Student: The target is 3-oxoacyl-ACP synthase from Gammaproteobacteria: MARMLAVDPPLVREAAARPEFGIRAIGNYLPSGRIDCEALARRLDVSDYTLRSKIGFDSLAQKSGDEDTSDMAVAAIRDLLDRVDVQPTEIDCLAVVTQNPDNFGIPQVSALVHGKLDWPETVAAFDISLGCSGYVYALAIVSGFLLAQNGRRGVLVTADPYSKIVDPEDRGTALIFGDAATATLIERGAPWRIGASDFGTAGSMSASLAVDGQRRFRMHGKDVARFCMRAIPRSIGRTLSKNGLSIDQIGMVVLHQGSRFIVDGIASELGATGKTPFSAVTIGNTSSSSIPLALSGLLDEADEQSTDTFVLSSFGVGMSWASTVIKRHRGDSPNDRATPLGGRL

The starting minibinder is: GLSVEVEVNLDDNDEFDVRINIDDDGKITERVFMLSTDEDDEEPPPTQTPGDQVATTKANKLKIVSDSFELKIKLKKDDDGEIEADIDLKDKN

Backbone model:
């Protein structure tokens, strides 16, 4: 026992021997198609209360029939690379979070994306079969892969178009899901450092969010909401404790944009209603893309808003969840040395 | 002063959605709960909530207790589908 405590000597060397990974930039792709939720709610006989107060979406982003998951992923990566000065030869891995792949997942979407972008053979490319919880899980998975391989940069993609599995006549799901893709650059020493995380799985509730025998997505909304409103505040509480923080020290809580009722309910349980945005009003629940889409705008504004710390919490299909903290580190990365107001050359 | 505004709605599954706005001398709290019309023997554990409020729910009943007030709500759906609410607010000041 004393030897285990005494052999924790690398704390001094952990900045050099255990690199800290963070978020450097986020690229986005939003398809232009939109489902009008008010018109659809009238057609499906969904009450105005349910639409406005429980669901909370005005429109849902929808991909075209001509594009598939890999196409959306490529578009998000191209937007990311336009925002950073990083060449494909500098990327160590490509991870794609999806449960709605091209070709039923064979080959994996990451291989299709790699091929479409003509990236080097040196890039490790793999898929992560997680849904709405997948972004925060994948922040840890990609960081862990990079650590284990002594790598520097990974591209984390979310591209999970639920339009492929939504029944347009189902009152329980048709008004909820939108299509989007994002690409996050995870980099050693990046300014938005990823802290300690909490993860959980309730496999006993797997039927609450699942496809049926016709591959149509079904949701037991009451059971899902009750579970999330109980489980997610506890996960966030454990996450804050692991990072030595209280809710009062958090600038913003970025929740999975599952519905207005769920976001409001979790925020209420945390005492954080004033700093827990519901931002997906015109795009819908974009599954694993919901957090990075909400976060992208907030990170762009963070220096102006003096916001240094975010909680991220993703949850859904599984049932599964992951919560983490990201903190701004200034002066630790080349990107942190850039002048925010106009730059110096 | 103390004021409490309670909004109760039935969702499309005939369950109660309860939104509560509490103004306790300018300190505003917004609370959201989902209550059932069916009896449930299990009572969830209390949660630490904003402003040191402790909330418990059981089936169709809700109780919020703080240092300054106690709020009890009991909801019922009658045979005609109308909501009946029994609200009891105690100002501890």
């Amino acid at each position: 026992m004393a030897r285990m405590l005494a052999v924790d000597p690398p704390l001094v060397r952990e900045a050099a021997a255990r690199p800290e990974f963070g978020i450097r930039a986020i690229g986005n792709y939003l398809p232009s198609g939109r489902i009008d939720c008010e018109a659809l709610a009238r057609r499906l006989d969904v009450s105005d209360y349910t639409l406005r107060s429980k669901i909370g979406f005005d429109s849902l982003a929808q991909k075209s029939g001509d594009e598939d998951t890999s196409d959306m992923a490529v578009a998000a990566i191209r937007d990311l690379l336009d925002r950073v000065d990083v060449q494909p030869t500098e990327i160590d891995c490509l991870a794609v979070v999806t449960q709605n792949p091209d070709n039923f997942g064979i080959p994996q979407v990451s291989a299709l994306v790699h091929g479409k972008l003509d990236w080097p053979e040196t890039v490790a490319a793999f898929d992560i079969s997680l849904g709405c919880s997948g972004y925060v899980y994948a922040l840890a998975i990609v960081s862990g892969f990079l650590l284990a391989q002594n790598g520097r940069r990974g591209v984390l993609v979310t591209a999970d178009p639920y339009s492929k599995i939504v029944d347009p006549e189902d009152r329980g799901t048709a008004l909820i899901f939108g299509d989007a893709a994002t690409a996050t650059l995870i980099e050693r020493g990046a300014p938005w450092r990823i802290g300690a995380s909490d993860f959980g799985t309730a496999g006993s509730m797997s039927a609450s969010l699942a496809v049926d025998g016709q591959r149509r997505f079904r949701m037991h909304g009451k059971d899902v909401a009750r579970f999330c409103m109980r489980a997610i505040p506890r996960s966030i509480g454990r996450t804050l404790s692991k990072n030595g923080l209280s809710i009062d020290q958090i600038g913003m809580v970025v929740l999975h944009q599952g519905s207005r009722f769920i976001v409001d309910g979790i925020a209420s349980e945390l005492g954080a209603t004033g700093k827990t945005p519901f931002s997906a009003v015109t795009i819908g629940n974009t599954s694993s893309s919901s957090i990075p889409l909400a976060l992208s705008g907030l990170l762009d504004e963070a220096d102006e808003q003096s916001t240094d710390t975010f909680v991220l919490s993703s949850f859904g299909v599984g049932m599964s969840w992951a919560s983490t903290v990201i903190k701004r580190h200034r002066g630790d990365s080349p990107n942190d040395r850039a002048t925010p107001l106009g730059g110096r050359l | 002063g103390l004021s409490v505004e309670v909004e109760v709605n039935l969702d499309d599954n005939d369950e109660f959605d309860v939104r509560i706005n509490i103004d306790d001398d300018g300190k505003i709290t917004e609370r959201v709960f989902m209550l059932s019309t069916d009896e449930d023997d299990e009572e969830p554990p209390p949660t630490q909530t904003p402003g040191d409020q402790v909330a418990t729910t059981k089936a169709n009943k809700l109780k919020i207790v703080s240092d300054s007030f106690e709020l009890k709500i009991k909801l019922k759906k009658d045979d005609d589908g109308e909501i009946e609410a029994d609200i009891d607010l105690k100002d501890k000041n």

All structures and binding outcomes here are computed rather than measured.

The first trial is D12F/M34K. The binder's loop residue Asp12 hydrogen-bonds to target Ser47 and Thr50 and forms a salt bridge with Arg171. Its Met34, on strand 3, rests against target Lys222, Arg226 and Phe261. Is the variant predicted to bind more strongly?

Tutor: No, far more weakly, with no reliable placement on the target. Phenylalanine cannot make aspartate's polar bonds, and lysine may be repelled by the nearby positive charges. Either could be responsible.

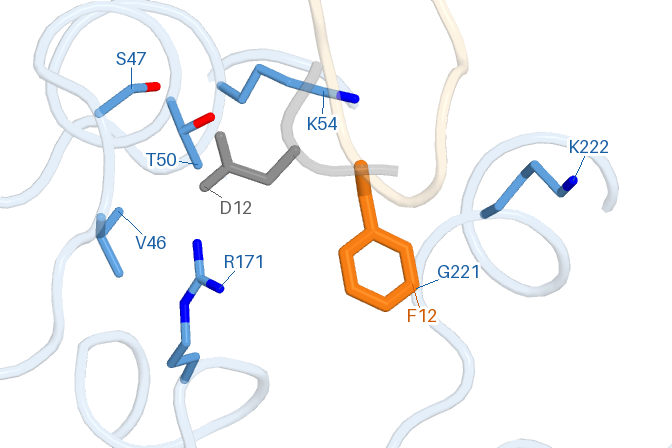
D12F overlaid on the earlier pose, with the old side chain gray, the new one orange and target residues, including Ser47, Thr50 and Arg171, blue. These views use one predicted model apiece and draw its polar contacts as dashes; the text counts only contacts that most of the models share.

Student: On binder strand 3, Glu30's backbone hydrogen-bonds to target Ser268, while Leu35 has no lasting contact. Does E30L/L35M make the binder stickier?

Tutor: No, it is predicted to be much less sticky, and its position becomes uncertain. The contacts don't explain this, since leucine could make the same backbone bond.

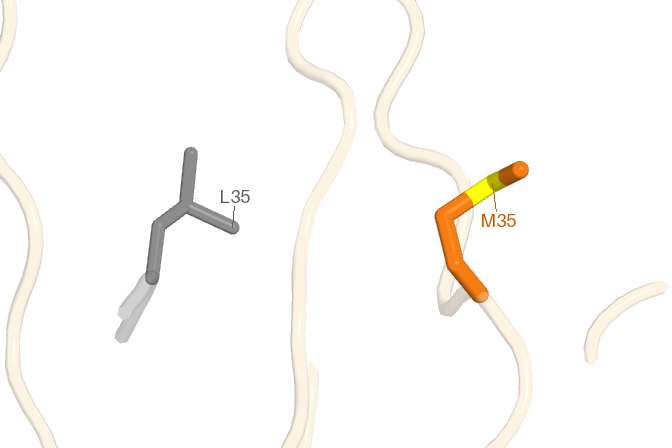
L35M overlaid on the earlier pose, with no target residue near enough to draw.

Student: D12L/D17G replaces binder Asp12, with its polar bonds, and strand 2's Asp17, which hydrogen-bonds to target Tyr49, pairs with Lys54 and touches Phe261. Should I expect binding to change?

Tutor: Yes, the prediction is much worse, and no dependable pose emerges. Both edits remove acids from a positively charged area, and glycine may also loosen the strand.

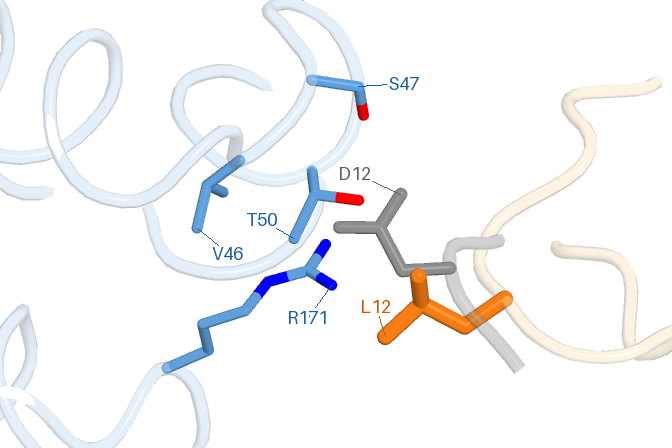
D12L overlaid on the earlier pose, beside target Val46, Ser47, Thr50 and Arg171.

Student: N13D/D17H changes that same Asp17 and the binder's loop residue Asn13, which has no regular partner. How should it rank against the baseline, still the starting design?

Tutor: Above it in predicted binding, so it becomes the baseline. Binder His17 keeps the hydrogen bond to target Tyr49 and the packing against Tyr49, Lys54 and Phe261, while binder Asp13 takes over the Lys54 salt bridge. A ring may suit those aromatic neighbors, though neither edit is tested alone.

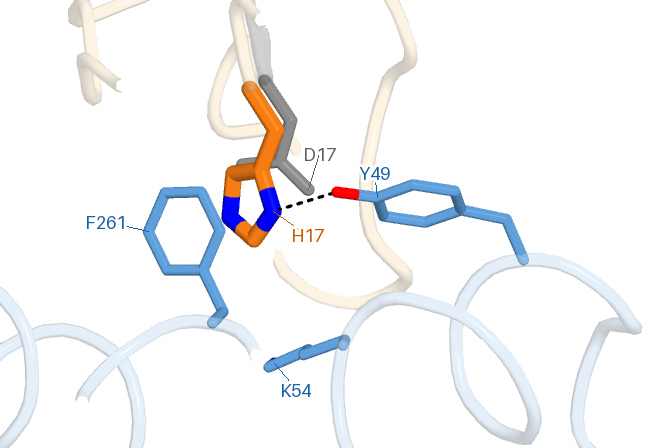
D17H with target Tyr49, Lys54 and Phe261.

Student: Binder Glu15, on strand 2, forms salt bridges with target Lys222 and Arg226. Binder Val32, on strand 3, lies against the target helix at Phe261, Asp264, Gly265 and Ser268. Is E15W/V32K predicted to bind more strongly?

Tutor: No, far more weakly, without a trustworthy pose. Tryptophan gives up the charge pairing, and lysine probably fits poorly where valine sits snugly.

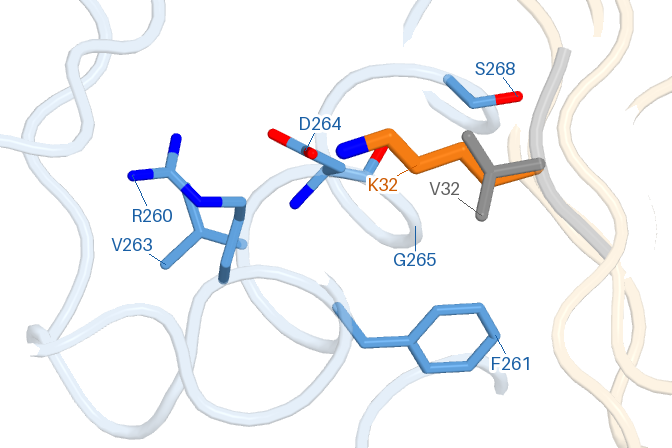
V32K overlaid on the earlier pose, near target Phe261, Asp264, Gly265 and Ser268.

Student: On binder strand 4, Gln48 grazes target Glu269 and Pro50 rests on target Gly271. Does Q48S/P50V make it stickier?

Tutor: Yes, it is modelled as stickier, and both edits carry forward. Binder Ser48 hydrogen-bonds to target Glu269, and Val50 leans on that same glutamate. Valine may also suit a strand better than proline.

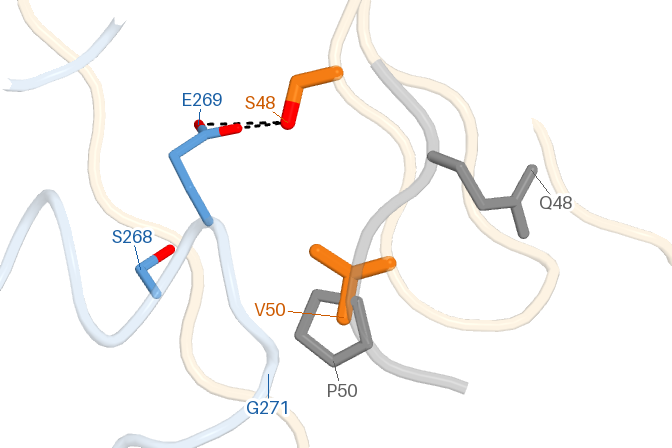
Q48S/P50V with target Ser268, Glu269 and Gly271.

Student: Binder Asp11, on strand 1, touches target Tyr49 and pairs with Lys54, while binder Asp12 holds target Ser47, Thr50 and Arg171. Should D11N/D12L leave binding intact or change it?

Tutor: Expect a large change for the worse. Binder Asn11 keeps a hydrogen bond to Lys54 but no salt bridge, and Leu12 has no stable contact. Binder Asp41 also loses its bridge to target Arg226. This polar patch seems to favor acids.

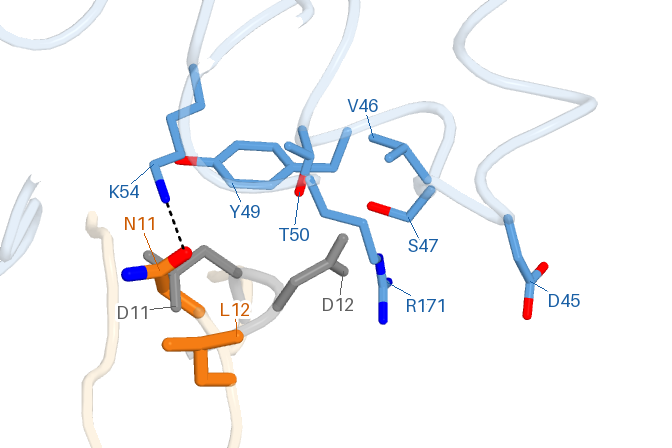
D11N/D12L with target Ser47, Tyr49, Thr50, Lys54 and Arg171.

Student: Binder Ser48 hydrogen-bonds to target Glu269, which the neighboring Thr49 only brushes. Where does S48Q/T49K rank?

Tutor: Below the baseline in predicted binding. Binder Gln48 touches Glu269 without the hydrogen bond, and Lys49 finds no steady partner despite its complementary charge. The lost bond may outweigh binder Val50's added contact with target Gly271.

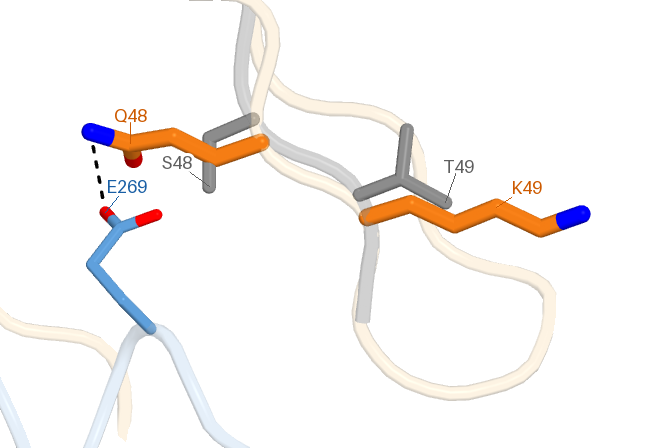
S48Q/T49K with target Glu269.

Student: Binder Asp13 pairs with target Lys54, and binder Glu30 touches target Thr273 besides its backbone bond to Ser268. Is D13S/E30D predicted to bind more strongly?

Tutor: No, more weakly. In the binder, Asp30 keeps the same contacts, but Ser13 hardly reaches target Lys54, and Asp11 stops packing against it. That suggests the lost charge at position 13 is the main cost.

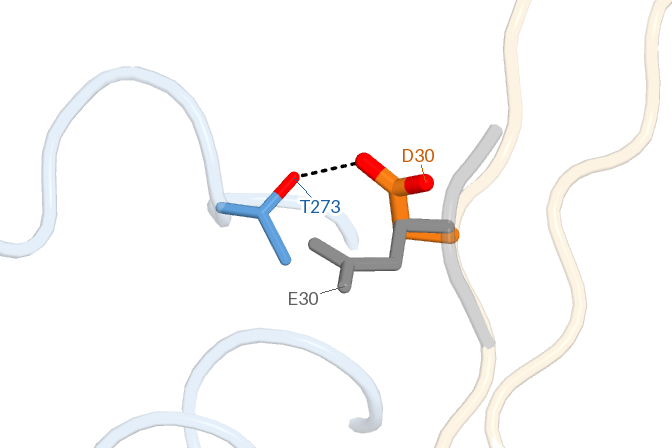
E30D with target Thr273.

Student: Binder Glu15 bridges to target Lys222 and Arg226, and binder Ser48 bonds to target Glu269. Does E15D/S48T make it stickier?

Tutor: No, it is predicted to be less sticky. Thr48 keeps the hydrogen bond, but Asp15 pairs only with Lys222, and binder Met34 loses touch with target Ala225. Aspartate is probably too short to serve both positive residues.

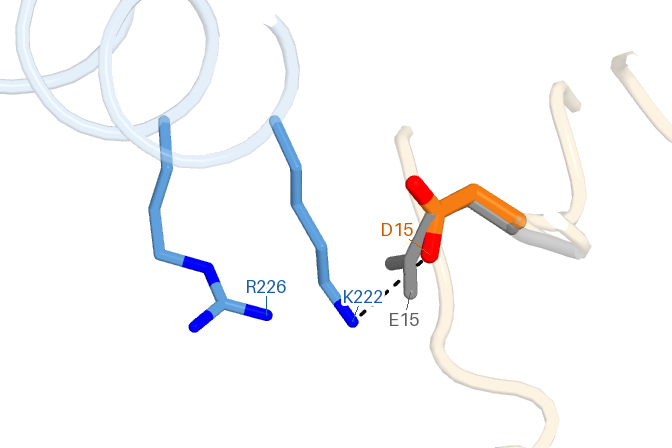
E15D with target Lys222 and Arg226.

Student: H17M/S48Q replaces that serine and binder His17, which bonds to target Tyr49 and sits against Lys54 and Phe261. Should I expect binding to change?

Tutor: Yes, it is computed to be far worse. Met17 and Gln48 still touch the same neighbors, but the hydrogen bonds to target Tyr49 and Glu269 disappear. Packing alone seems a poor substitute.

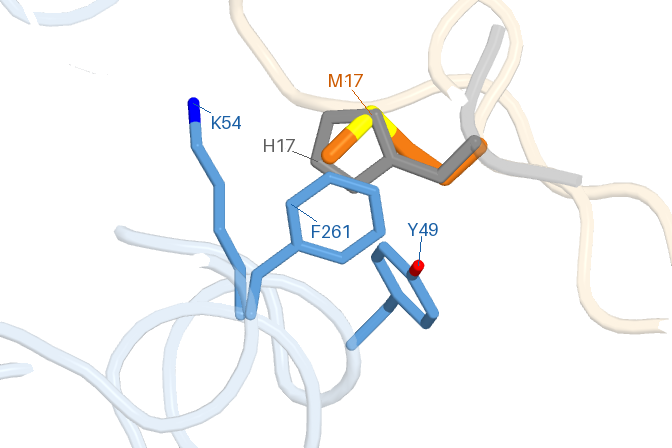
H17M with target Tyr49, Lys54 and Phe261.

Student: Binder Asp11 and His17 both engage target Tyr49 and Lys54. How does D11Y/H17N rank?

Tutor: Far below the baseline in predicted binding, with too uncertain a pose to read contacts. Tyrosine replaces a charge with bulk, and asparagine lacks histidine's ring, so both may disturb this patch.

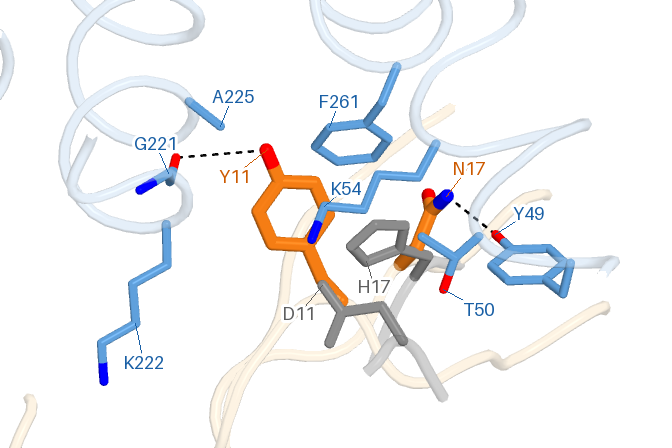
D11Y/H17N with target Tyr49, Thr50, Lys54, Lys222 and Phe261.

Student: Binder Val32 now touches target Phe261, Gly265 and Ser268, while Pro46, on binder strand 4, skims target Arg230. Is V32I/P46I predicted to bind more strongly?

Tutor: Yes, and it becomes the baseline. Binder Ile32 keeps those contacts and the backbone bond to Ser268, and also reaches target Asp264. Ile46 makes no consistent contact, and binder Asp41 loses its bridge to target Arg226. Fuller packing at position 32 is the likelier cause, though the edits aren't separated.

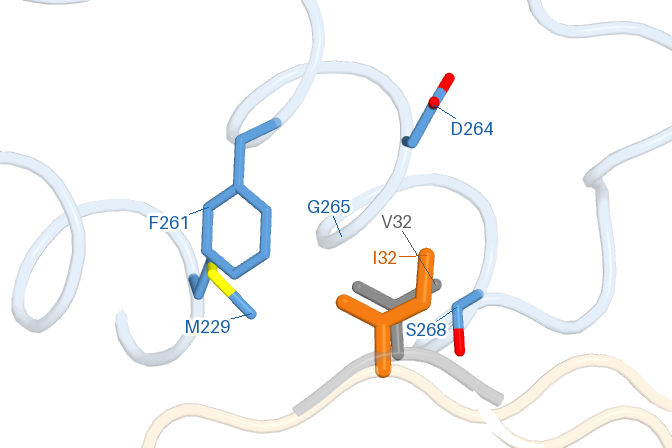
V32I with target Met229, Phe261, Asp264, Gly265 and Ser268.

Student: Binder His17 sits among target Tyr49, Lys54 and Phe261, and binder Val50 against target Glu269. Does H17D/V50P make it stickier?

Tutor: No, it is modelled as much less sticky. Both positions keep their contacts, and Asp17 adds a salt bridge to Lys54, but binder Asp13 loses its own. Binder Asp11 and Asp12 also stop packing against target Tyr49 and Thr50, respectively. Perhaps too many acids compete for one lysine.

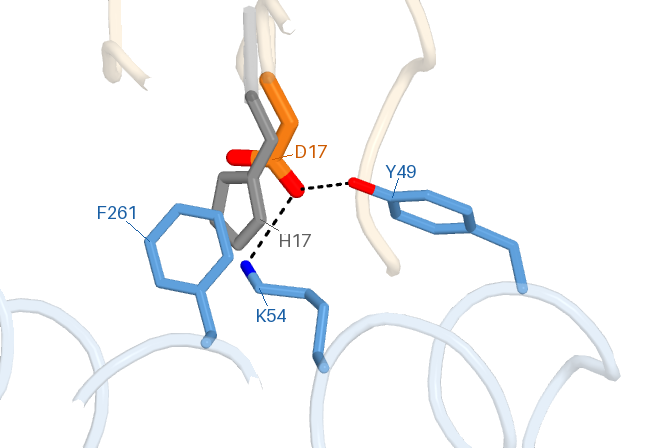
H17D with target Tyr49, Lys54 and Phe261.

Student: Binder Arg19, on strand 2, pairs with target Asp264, on the helix that binder Ile32 covers. Should R19N/I32A leave binding intact or change it?

Tutor: Expect it to worsen greatly, with no clear docking position. Asparagine lacks the charge and alanine the bulk, so both plausibly loosen the hold on that helix.

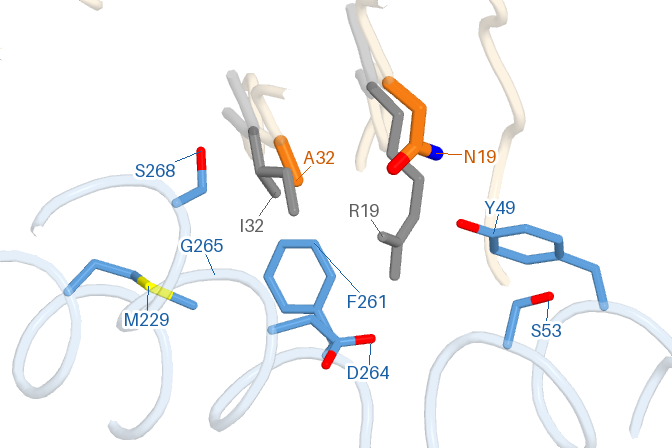
R19N/I32A with target Tyr49, Phe261, Asp264, Gly265 and Ser268.

Student: Binder Glu30 and Ile32 both bond to target Ser268 through their backbones, with Ile32 lying along the helix. Where does E30M/I32Q rank?

Tutor: Far below the baseline in predicted binding. Those bonds survive, and Met30 touches target Thr273. Gln32 hydrogen-bonds to target Phe261's backbone but packs against that residue alone. Binder Asp13 and Glu15 lose their bridges to target Lys54 and Arg226, respectively. A polar side chain seems ill suited to position 32.

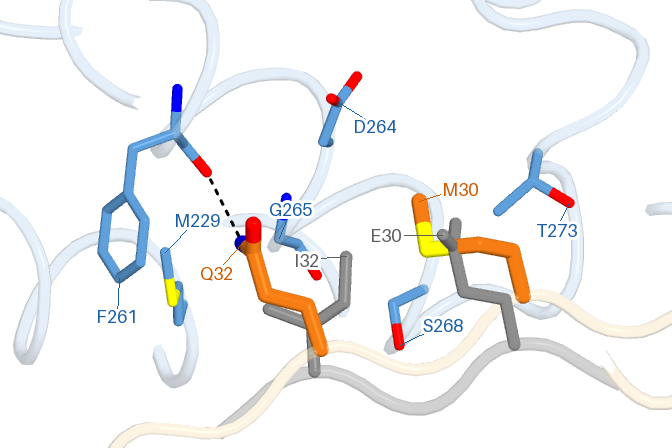
E30M/I32Q with target Phe261, Asp264, Gly265, Ser268 and Thr273.

Student: Binder Asp12 holds target Ser47, Thr50 and Arg171, whereas Arg31, on binder strand 3, only brushes target Ser268 and Glu269. Is D12H/R31Y predicted to bind more strongly?

Tutor: No, far more weakly. His12 merely grazes target Lys54, and Tyr31 does the same at Ser268. Binder Asp14 replaces Glu15 in pairing with target Lys222, and binder Asp13 loses its salt bridge. Losing Asp12's network probably unsettles the interface.

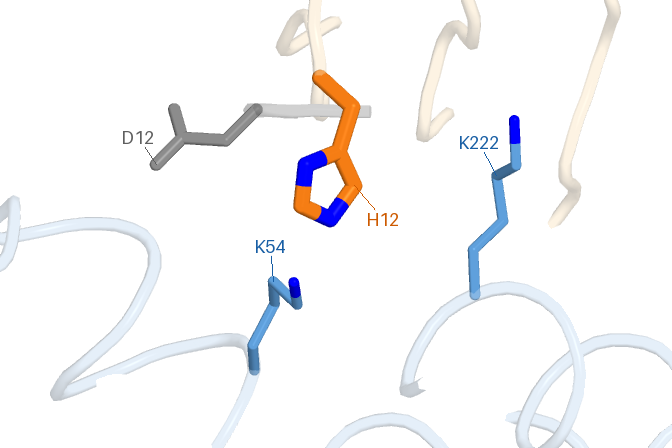
D12H with target Lys54 and Lys222, the earlier binder overlaid on the new pose.

Student: Which design is best overall?

Tutor: The one carrying N13D/D17H/V32I/P46I/Q48S/P50V, predicted to bind far better than the start: GLSVEVEVNLDDDDEFHVRINIDDDGKITERIFMLSTDEDDEEPPITSTVGDQVATTKANKLKIVSDSFELKIKLKKDDDGEIEADIDLKDKN

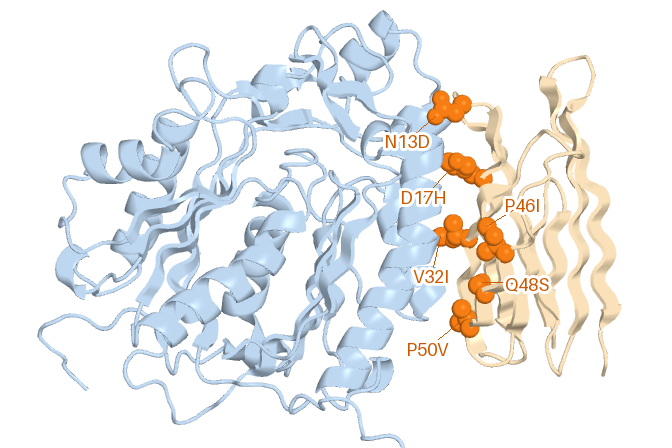
The final complex, with the target pale blue, the binder pale orange and side chains that differ from the start as orange spheres.

Student: What does this target want from a binder?

Tutor: The predictions favor aspartates at binder positions 11 and 13 for target Lys54, and at 12 for target Ser47, Thr50 and Arg171. Binder position 15 suits a glutamate long enough to reach target Lys222 and Arg226, with binder Met34 packed alongside. At 17, they favor histidine, which both packs and hydrogen-bonds against target Tyr49.

Along the target helix from Phe261 to Glu269, they favor a binder with a branched hydrophobic residue at 32, arginine at 19, a small hydrogen-bond donor at 48 and valine at 50. They argue against removing the acids at 11 to 13, crowding in another at 17, or making 32 tiny, polar or charged. Because the edits come in pairs, each preference remains an inference.